User: What is the target, and where does the antibody sit on it? Here are the sequences.

Target: MMKVIAWIDGAARGNPGPAGYGVYMKKEGEIIEVSGFLGHTTNNVAEYAGLLDALTVAASEGAREVEIISDSELLVKQMLGIYRVKHPNLVPMHAEAKSLVRKFARFSIRHTLRAGNKDADRLANRAVDRGEGRLIERHHQDNVQS

Starting antibody Fv: VH: QVQLKQSDAELVKPGASVKISCKASGYDFISYQMHWVKQKPEQGLDWIGYIYTLINLIKYNEKFKDKVTLTADKSSSTASMHLNSLTSEDSAVYFCKRGPTRDAYWGQGTTLTVSS VL: DILMTQSHKFMSTSVGDRVSITCKASQDISDFLAWYQQKPGRSPKVLIYSATSRQTGVPDRFTGSGSGTDFTLTISNVQSEDLTDYFCQQDEGSTLTFGVGTKLELK

In silico complex, binder last:
Amino acid sequence: MMKVIAWIDGAARGNPGPAGYGVYMKKEGEIIEVSGFLGHTTNNVAEYAGLLDALTVAASEGAREVEIISDSELLVKQMLGIYRVKHPNLVPMHAEAKSLVRKFARFSIRHTLRAGNKDADRLANRAVDRGEGRLIERHHQDNVQS
Amino acid sequence: QVQLKQSDAELVKPGASVKISCKASGYDFISYQMHWVKQKPEQGLDWIGYIYTLINLIKYNEKFKDKVTLTADKSSSTASMHLNSLTSEDSAVYFCKRGPTRDAYWGQGTTLTVSS
Amino acid sequence: DILMTQSHKFMSTSVGDRVSITCKASQDISDFLAWYQQKPGRSPKVLIYSATSRQTGVPDRFTGSGSGTDFTLTISNVQSEDLTDYFCQQDEGSTLTFGVGTKLELK
């Protein structure tokens, strides 16, 4: 069945400060890039916004399997149930993420180092720099002939 | 406590536009989806769409995309639905509803009557 | 869109009885089904979410069952306040859809 892989990242200039998120998603034959400015908030809220939009887009694309890749150890361990979520601002976002996960036949999430998350990081920082709301862009990967 | 307070009933003429509002209190407004639902007598419930303010996502039921515009103002914690080009088919009770269903709260409803 | 069918618009019962209200989805929706109660002039109230999970504050006489395409709301020991309207709703698809409802009436 269709699988998507999504790298997510949040960026904040200050904690709290101007914040945004990025999603770099691979769907077979296509790259989907999502970014959004969040106004003034924390880095952890921005990370969760990235997660939520990645899961939302994956569901809209009809994905049956989703893999999320994040450089936030906290977010990854909270989604795996290893860490409890107690912060009032994160509780509802974590609950919504868990609800969205149930729509997929398979869900996985894993941690990566910052160097392995550069596309999502670029998108998150671009969102902060632009200061504009949600943007979604699509690119086909199969336009190259060899 | 979580409350969704909707604007008062409206009586309008065909061809006009109307804005129905839903003011949220008792929770973090941007962290939950806000859904809108139409109910006509004896015809059940129609889902209109939602706005998810946290990620600036608006989703419409295709049936309503040319009729309805959804907005939200996070400074006032208010979601709004603008209906254009009103006809008698738009006469209904309209509800705002916090999503997801597990965490749902409903507004009290706003009755819209379109009458010549 | 996923069509939700409640085959009985009306059902008659008596206080103290057990009644089952059915809902059928036009395609497999797993357990992405909710049951609502609505009293005249009031907004809907969630009774059951995820097909079988009872919402906080809902009496245990309300039970949800089923998965896939066939779902049932069972009310044991019917009370007078239960004589009202019940809707199913799916949220597996991108568009939420509702059944047209079943009105539970006094026999």
């Amino acid at each position: 069945m269709m699988k998507v892989i999504a790298w997510i990242d949040g960026a904040a200039r200050g904690n709290p400060g101007p914040a945004g998120y990025g999603v770099y998603m691979k769907k077979e034959g296509e790259i989907i890039e999502v970014s959004g400015f969040l106004g003034h908030t924390t880095n952890n809220v921005a990370e969760y916004a990235g997660l939520l939009d990645a899961l939302t887009v994956a569901a809209s694309e009809g994905a049956r399997e989703v893999e999320i890749i994040s450089d936030s150890e906290l977010l990854v361990k909270q989604m795996l149930g290893i860490y409890r979520v107690k912060h009032p601002n994160l509780v509802p976002m974590h609950a919504e993420a868990k609800s969205l996960v149930r729509k997929f036949a398979r869900f996985s999430i894993r941690h990566t180092l910052r160097a392995g998350n550069k596309d999502a990081d670029r998108l998150a920082n671009r969102a902060v720099d632009r200061g504009e709301g949600r943007l979604i862009e699509r690119h086909h990967q199969d336009n190259v002939q060899s | 406590q979580v409350q969704l307070k909707q604007s008062d009933a409206e009586l309008v003429k065909p061809g006009a536009s109307v804005k129905i509002s839903c003011k949220a209190s008792g929770y973090d407004f941007i962290s939950y989806q806000m859904h809108w639902v139409k109910q006509k007598p004896e015809q059940g419930l129609d889902w209109i769409g939602y706005i998810y303010t946290l990620i600036n996502l608006i989703k419409y039921n295709e049936k309503f995309k040319d009729k309805v515009t959804l907005t939200a103002d996070k400074s006032s914690s208010t979601a709004s639905m603008h209906l254009n080009s009103l006809t008698s088919e738009d006469s209904a009770v309209y509800f705002c509803k916090r999503g997801p269903t597990r965490d749902a709260y409903w507004g009290q409803g706003t009755t819209l009557t379109v009458s010549s | 869109d996923i069509l939700m069918t409640q085959s009985h618009k009306f059902m008659s019962t008596s206080v103290g009885d057990r009644v089952s209200i059915t809902c059928k989805a036009s395609q497999d929706i797993s357990d992405f089904l909710a049951w609502y109660q609505q009293k005249p002039g009031r907004s809907p109230k969630v009774l059951i979410y995820s097909a079988t999970s009872r919402q906080t504050g809902v009496p245990d006489r309300f039970t949800g069952s089923g998965s896939g395409t066939d779902f049932t709301l069972t009310i044991s020991n019917v009370q007078s306040e239960d004589l009202t309207d019940y809707f199913c709703q799916q949220d597996e698809g991108s568009t939420l859809t509702f059944g047209v409802g079943t009105k539970l009436e006094l026999k």

Expert: The target is ribonuclease H from an Acidobacteriota bacterium. The site is mostly helical, with hydrophobic residues such as Leu52 and Met93 and charged ones such as Arg102 and Lys103. All structures and outcomes here are computed predictions, and none is measured.

H: and L: mark the antibody's heavy and light chains, each numbered sequentially, and residues without a prefix are the target's. Each step alters the template, meaning the best design so far.

User: What does H:I55V/H:N56D do?

Expert: In CDR-H2, H:Ile55 rests against Tyr21, Ala49 and Asp53, while H:Asn56 grazes Phe37, Gly133 and Arg134. The pair scores far below the template, and the complex has no reliable predicted arrangement. Valine may underfill the space, or the new carboxylate may repel Asp53, but the two effects cannot be separated.

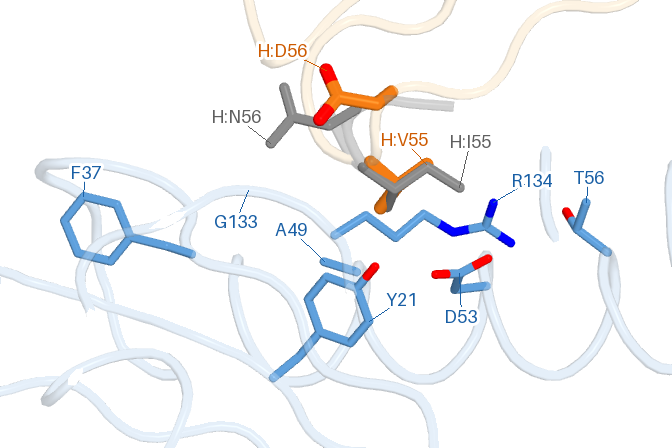
H:I55V/H:N56D near Tyr21, Phe37, Ala49 and Asp53, with old side chains gray, new ones orange and target residues blue. Here and below, any dashes link polar atoms that lie close in one sampled model; some don't hold up in repeat predictions, and the text doesn't count them.

User: What about H:R102Y/L:S30K?

Expert: Neither H:Arg102 in CDR-H3 nor L:Ser30 in CDR-L1 touches the target consistently. This variant scores above the template and replaces it. H:Tyr102 brushes Ala95, L:Lys30 just reaches Arg102, Lys103 and Phe104, and H:Leu57 loosens from Thr56 and Arg134. Such faint contacts do not explain the gain or show which substitution supplies it.

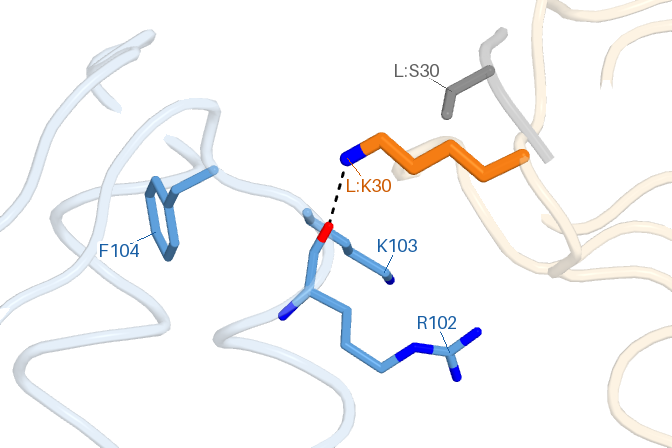
L:S30K beside Arg102, Lys103 and Phe104.

User: And H:Q33N/H:N56Y?

Expert: H:Gln33 in CDR-H1 hydrogen-bonds to Glu96, and H:Asn56 skims Phe37, Gly133 and Arg134. The result scores below the template. H:Asn33 hardly reaches Glu96 and H:Tyr56 finds no lasting partner, although H:Leu57 settles back onto Thr56. Shortening the amide side chain by one carbon plausibly costs a useful hydrogen bond, but the tyrosine may contribute too.

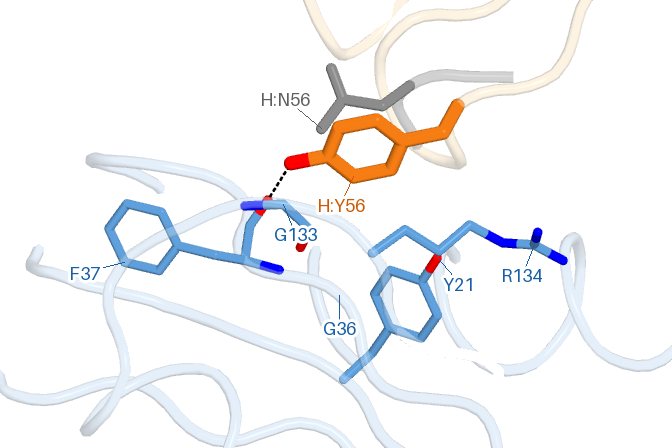
H:N56Y with Tyr21, Phe37, Gly133 and Arg134.

User: How does L:D31R fare?

Expert: L:Asp31 in CDR-L1 forms a salt bridge with Arg102. With the charge reversed, the design scores far below the template and cannot be placed on the target with confidence. The likely cause is that an attraction becomes a repulsion between two arginines.

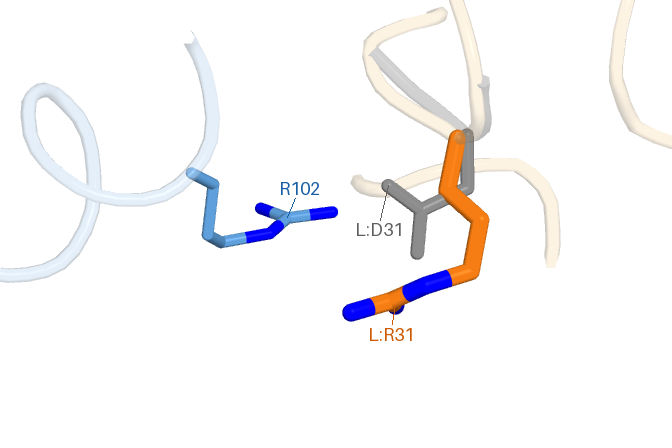
L:D31R beside Arg102, with the variant laid onto the earlier design's pose.

User: What happens with H:I55R?

Expert: H:Ile55 fits against Tyr21, Ala49 and Asp53. Arginine there scores far below the template, and no dependable pose emerges. Although it could in principle pair with Asp53, a long, charged side chain probably suits the surface of Tyr21 and Ala49 much less than a compact hydrocarbon does.

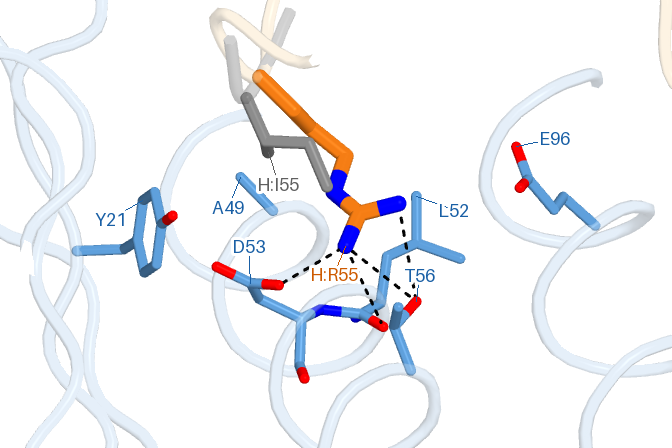
H:I55R among Tyr21, Ala49, Leu52 and Asp53.

User: And the aromatic pair H:L54W/H:I55F?

Expert: H:Leu54 in CDR-H2 leans on Met93, next to H:Ile55 on Tyr21, Ala49 and Asp53. This step scores far below the template. H:Trp54 reaches Leu38 and Leu52 as well as Met93, while H:Phe55 keeps Tyr21 and Ala49 but loses Asp53. One or both rings may be too bulky for the loop to seat well, so touching more residues need not mean a better fit.

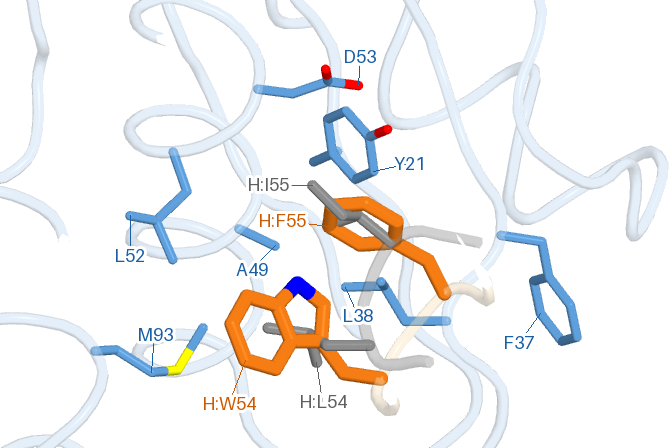
H:L54W/H:I55F with Tyr21, Leu38, Ala49, Leu52, Asp53 and Met93.

User: What comes of H:L57F/L:F32M?

Expert: H:Leu57 in CDR-H2 only grazes Thr56 and Arg134, and L:Phe32 in CDR-L1 lies against Arg102 and Lys103. The variant scores about level with the template, which stays. H:Phe57 sits more firmly on its two partners, and L:Met32 keeps both of the ring's contacts. H:Gln33 and H:Tyr52 also close in on Glu96, and H:Ile55 on Thr56, yet the extra packing brings no evident benefit.

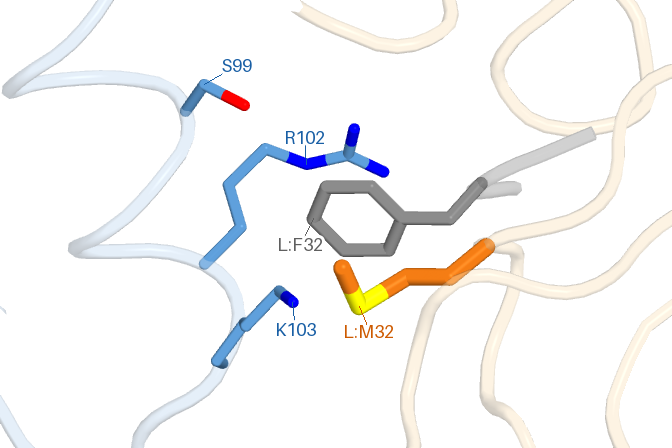
L:F32M next to Ser99, Arg102 and Lys103.

User: How about L:E92F?

Expert: L:Glu92 in CDR-L3 makes marginal contact with Lys103. Phenylalanine scores above the template and is carried forward. L:Phe92 lies against Lys103 and hydrogen-bonds to it through the backbone. Lysine has a hydrocarbon stem beneath its charge, and covering that stem may be worth more than a loose, solvent-exposed charge pair.

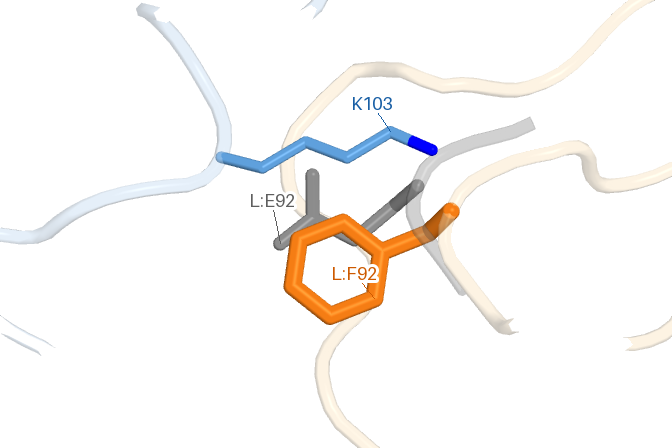
L:E92F beside Lys103.

User: What does L:I29V change?

Expert: L:Ile29 in CDR-L1 has no persistent contact with the target. The outcome is a near tie, so the template keeps isoleucine. Valine makes no steady contact either, and the loop presumably tolerates losing one carbon.

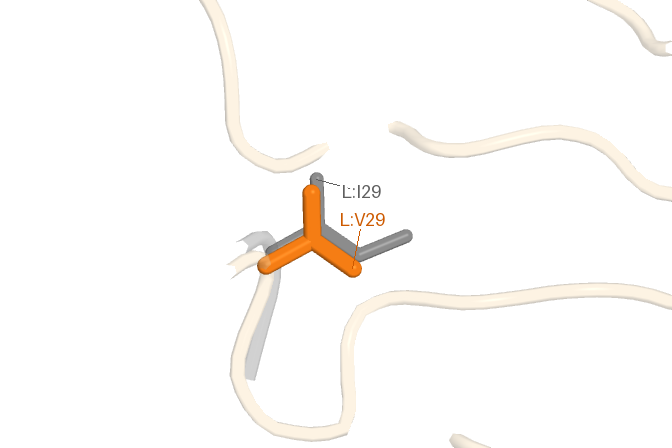
L:I29V, with no target residue close enough to draw.

User: And H:S31L?

Expert: H:Ser31 in CDR-H1 touches Pro92. With leucine, the design scores above the template and takes its place. H:Leu31 keeps Pro92 and adds Asn89 and Met93, suggesting that a larger nonpolar side chain covers surface that serine leaves open.

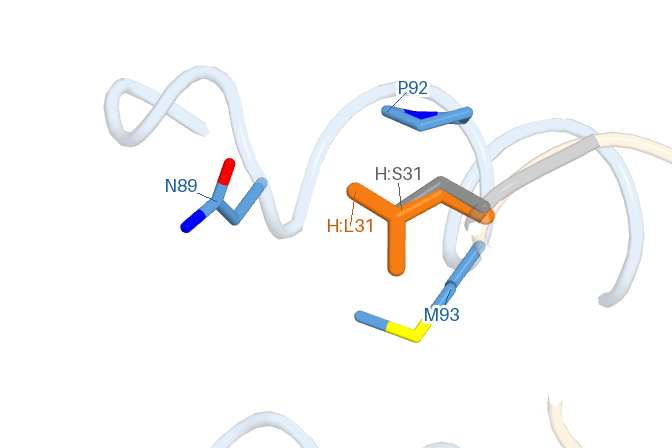
H:S31L against Asn89, Pro92 and Met93.

User: What is the effect of L:G93S?

Expert: L:Gly93 in CDR-L3 has no regular partner on the target. Serine scores much the same as the template and is not kept. It finds no partner either. The neighboring backbone hydrogen bond from L:Phe92 to Lys103, which comes and goes between models, appears here without a clear advantage.

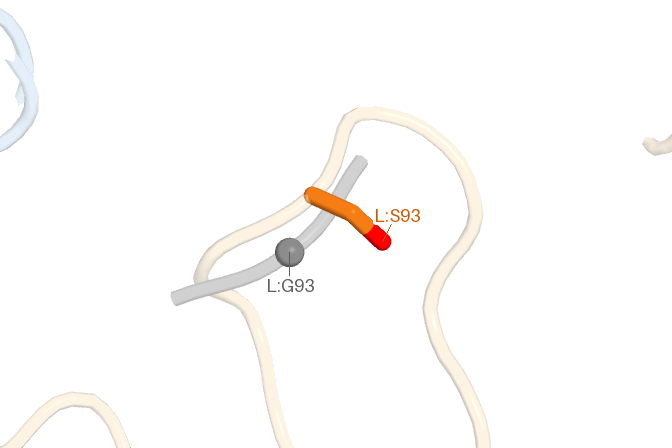
L:G93S, with no target residue near enough to show.

User: What about H:N56Q/L:F32M?

Expert: H:Asn56 lightly touches Phe37, Gly133 and Arg134, while L:Phe32 covers Arg102 and Lys103. The pair scores on a par with the template, which is unchanged. The longer H:Gln56 hydrogen-bonds to the backbones of Phe37 and Arg134 and rests on Gly133. L:Met32 holds both basic residues, and L:Ser50 in CDR-L2 regains a hydrogen bond to Arg102. The new bonds may merely replace bonds to water.

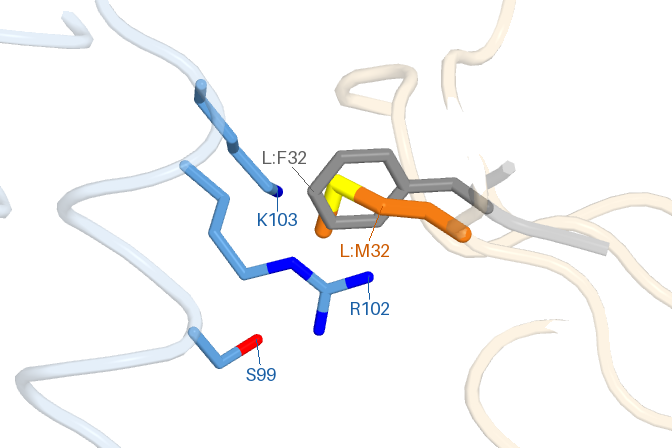
L:F32M alongside Ser99, Arg102 and Lys103.

User: How does H:Y52S/L:K30F turn out?

Expert: H:Tyr52 in CDR-H2 sits against Leu52, and L:Lys30 now hydrogen-bonds to the backbone of Arg102. There is little change, and the template stands. H:Ser52 no longer holds any contact, and L:Phe30 only brushes Arg64. Neither original contact seems essential, though opposing effects could be cancelling.

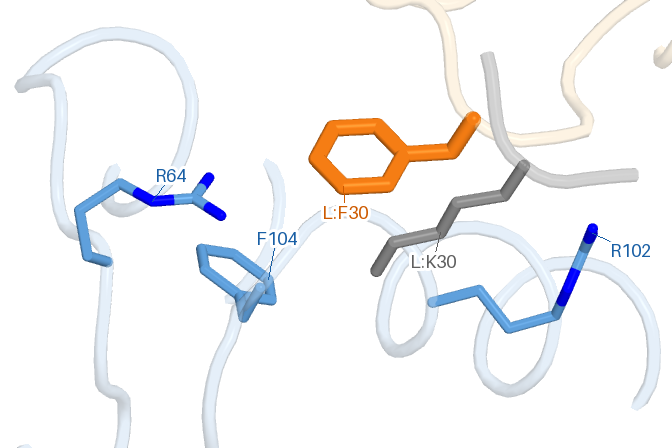
L:K30F with Arg64, Arg102 and Phe104.

User: And H:L31F/H:T53P?

Expert: H:Leu31 contacts Asn89, Pro92 and Met93, whereas H:Thr53 in CDR-H2 has no stable contact. Together the substitutions score above the template, and both are carried forward. H:Phe31 trades Pro92 for Val45 while keeping Asn89 and Met93. H:Pro53 stays off the target, but its neighbor H:Leu54 gains Leu38 and Val45 and gives up Ala49. The ring may fill this hydrophobic patch better, or proline may shape the loop favorably; this step cannot apportion the credit.

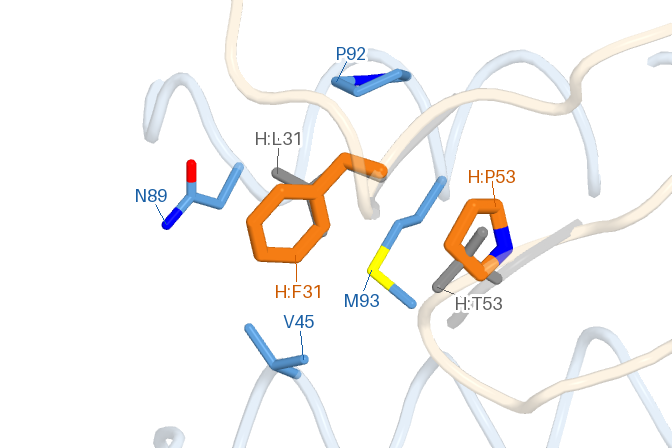
H:L31F/H:T53P near Val45, Asn89, Pro92 and Met93.

User: What does H:D28R/H:F31W do?

Expert: H:Asp28 in CDR-H1 just reaches Asn89, and H:Phe31 nestles against Val45, Asn89 and Met93. This combination scores far below the template. H:Arg28 hydrogen-bonds to Asn89, H:Trp31 adds Pro92, and H:Tyr102 bonds to the backbones of Ala95 and Glu96. However, H:Leu54 loses Leu38 and Val45. Tryptophan may crowd that leucine away, though the charge reversal could also be responsible.

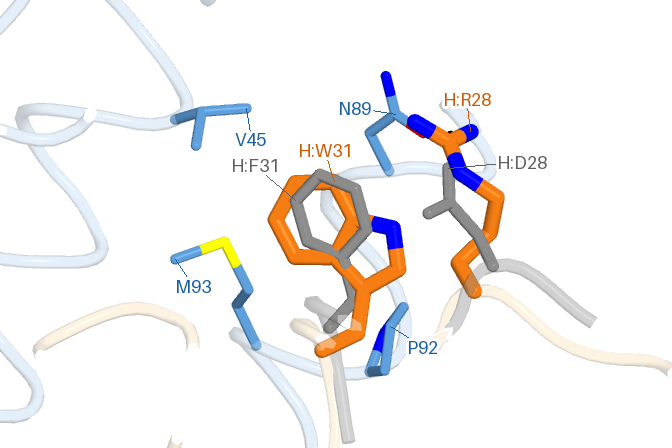
H:D28R/H:F31W with Val45, Asn89, Pro92 and Met93.

User: How about H:Y32F?

Expert: H:Tyr32 in CDR-H1 lies on Pro92. Removing its hydroxyl leaves the design about even with the template, so tyrosine stays. H:Phe32 keeps Pro92, suggesting that the ring suffices. Hydrogen bonds to the target's backbone appear from H:Tyr102 to Ala95 and Glu96 and from L:Lys30 to Phe104, with no apparent gain.

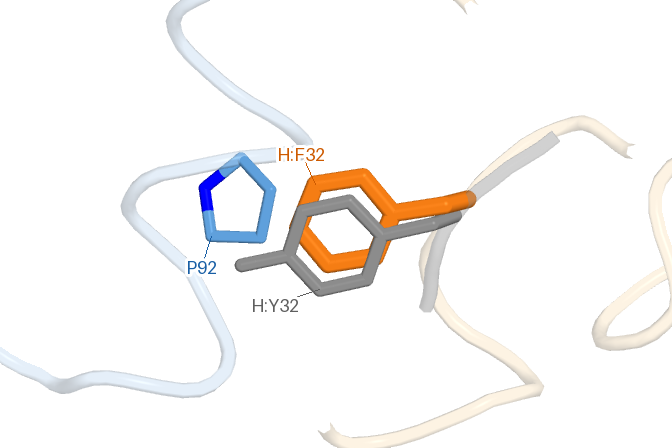
H:Y32F beside Pro92.

User: And H:F31Q?

Expert: H:Phe31 spans Val45, Asn89 and Met93. Glutamine scores below the template. H:Gln31 hydrogen-bonds to the backbone of Asn89 and touches Asn89 and Pro92, but abandons Val45 and Met93. H:Leu54 also loses Leu38, while L:Lys30 gains a bond to the backbone of Phe104. The polar contacts probably fail to repay the lost hydrophobic burial.

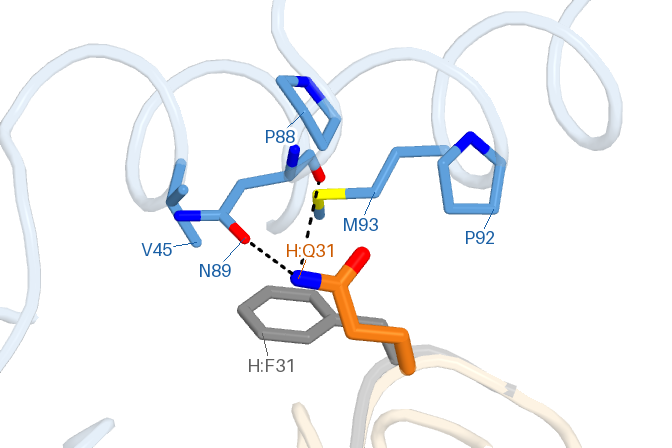
H:F31Q among Val45, Asn89, Pro92 and Met93.

User: Which design is best overall?

Expert: It is the template carrying H:S31F/H:T53P/H:R102Y/L:S30K/L:E92F. It scores far above the starting design, and its interface is predicted with confidence.

Final design: VH: QVQLKQSDAELVKPGASVKISCKASGYDFIFYQMHWVKQKPEQGLDWIGYIYPLINLIKYNEKFKDKVTLTADKSSSTASMHLNSLTSEDSAVYFCKRGPTYDAYWGQGTTLTVSS VL: DILMTQSHKFMSTSVGDRVSITCKASQDIKDFLAWYQQKPGRSPKVLIYSATSRQTGVPDRFTGSGSGTDFTLTISNVQSEDLTDYFCQQDFGSTLTFGVGTKLELK

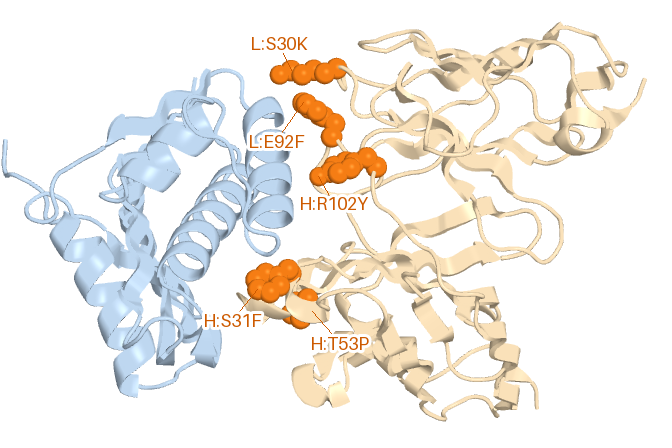
The whole final complex, with the target pale blue, the binder pale orange and side chains that differ from the start as orange spheres.

User: So what does this target want from a binder?

Expert: The predictions favor well-sized hydrophobic side chains on the heavy chain. At H:31, leucine improves on serine and phenylalanine outdoes glutamine, with both nonpolar residues reaching Met93. H:Leu54 shares that patch, covering Leu38, Val45 and Met93, and H:Ile55 fits Tyr21, Ala49 and Asp53. Every variant that replaces this isoleucine falls far behind, although only arginine is tested alone. Around them, either ring tried at H:32 serves on Pro92, and H:Gln33 appears worth keeping for its reach to Glu96.

On the light chain, they favor an acid at L:31 opposite Arg102, plus nonpolar cover for the basic side chains: phenylalanine at L:92, and phenylalanine or apparently methionine at L:32. H:52, H:57, L:29, L:30 and L:93 look more forgiving.

The predictions argue against arginine at L:31 or H:55 and glutamine at H:31. Less certainly, since those substitutions come in pairs, they discourage tryptophan at H:31 or H:54. Extra hydrogen bonds alone do not reliably improve predicted binding, so preserve the salt bridge and the snug hydrophobic fit first.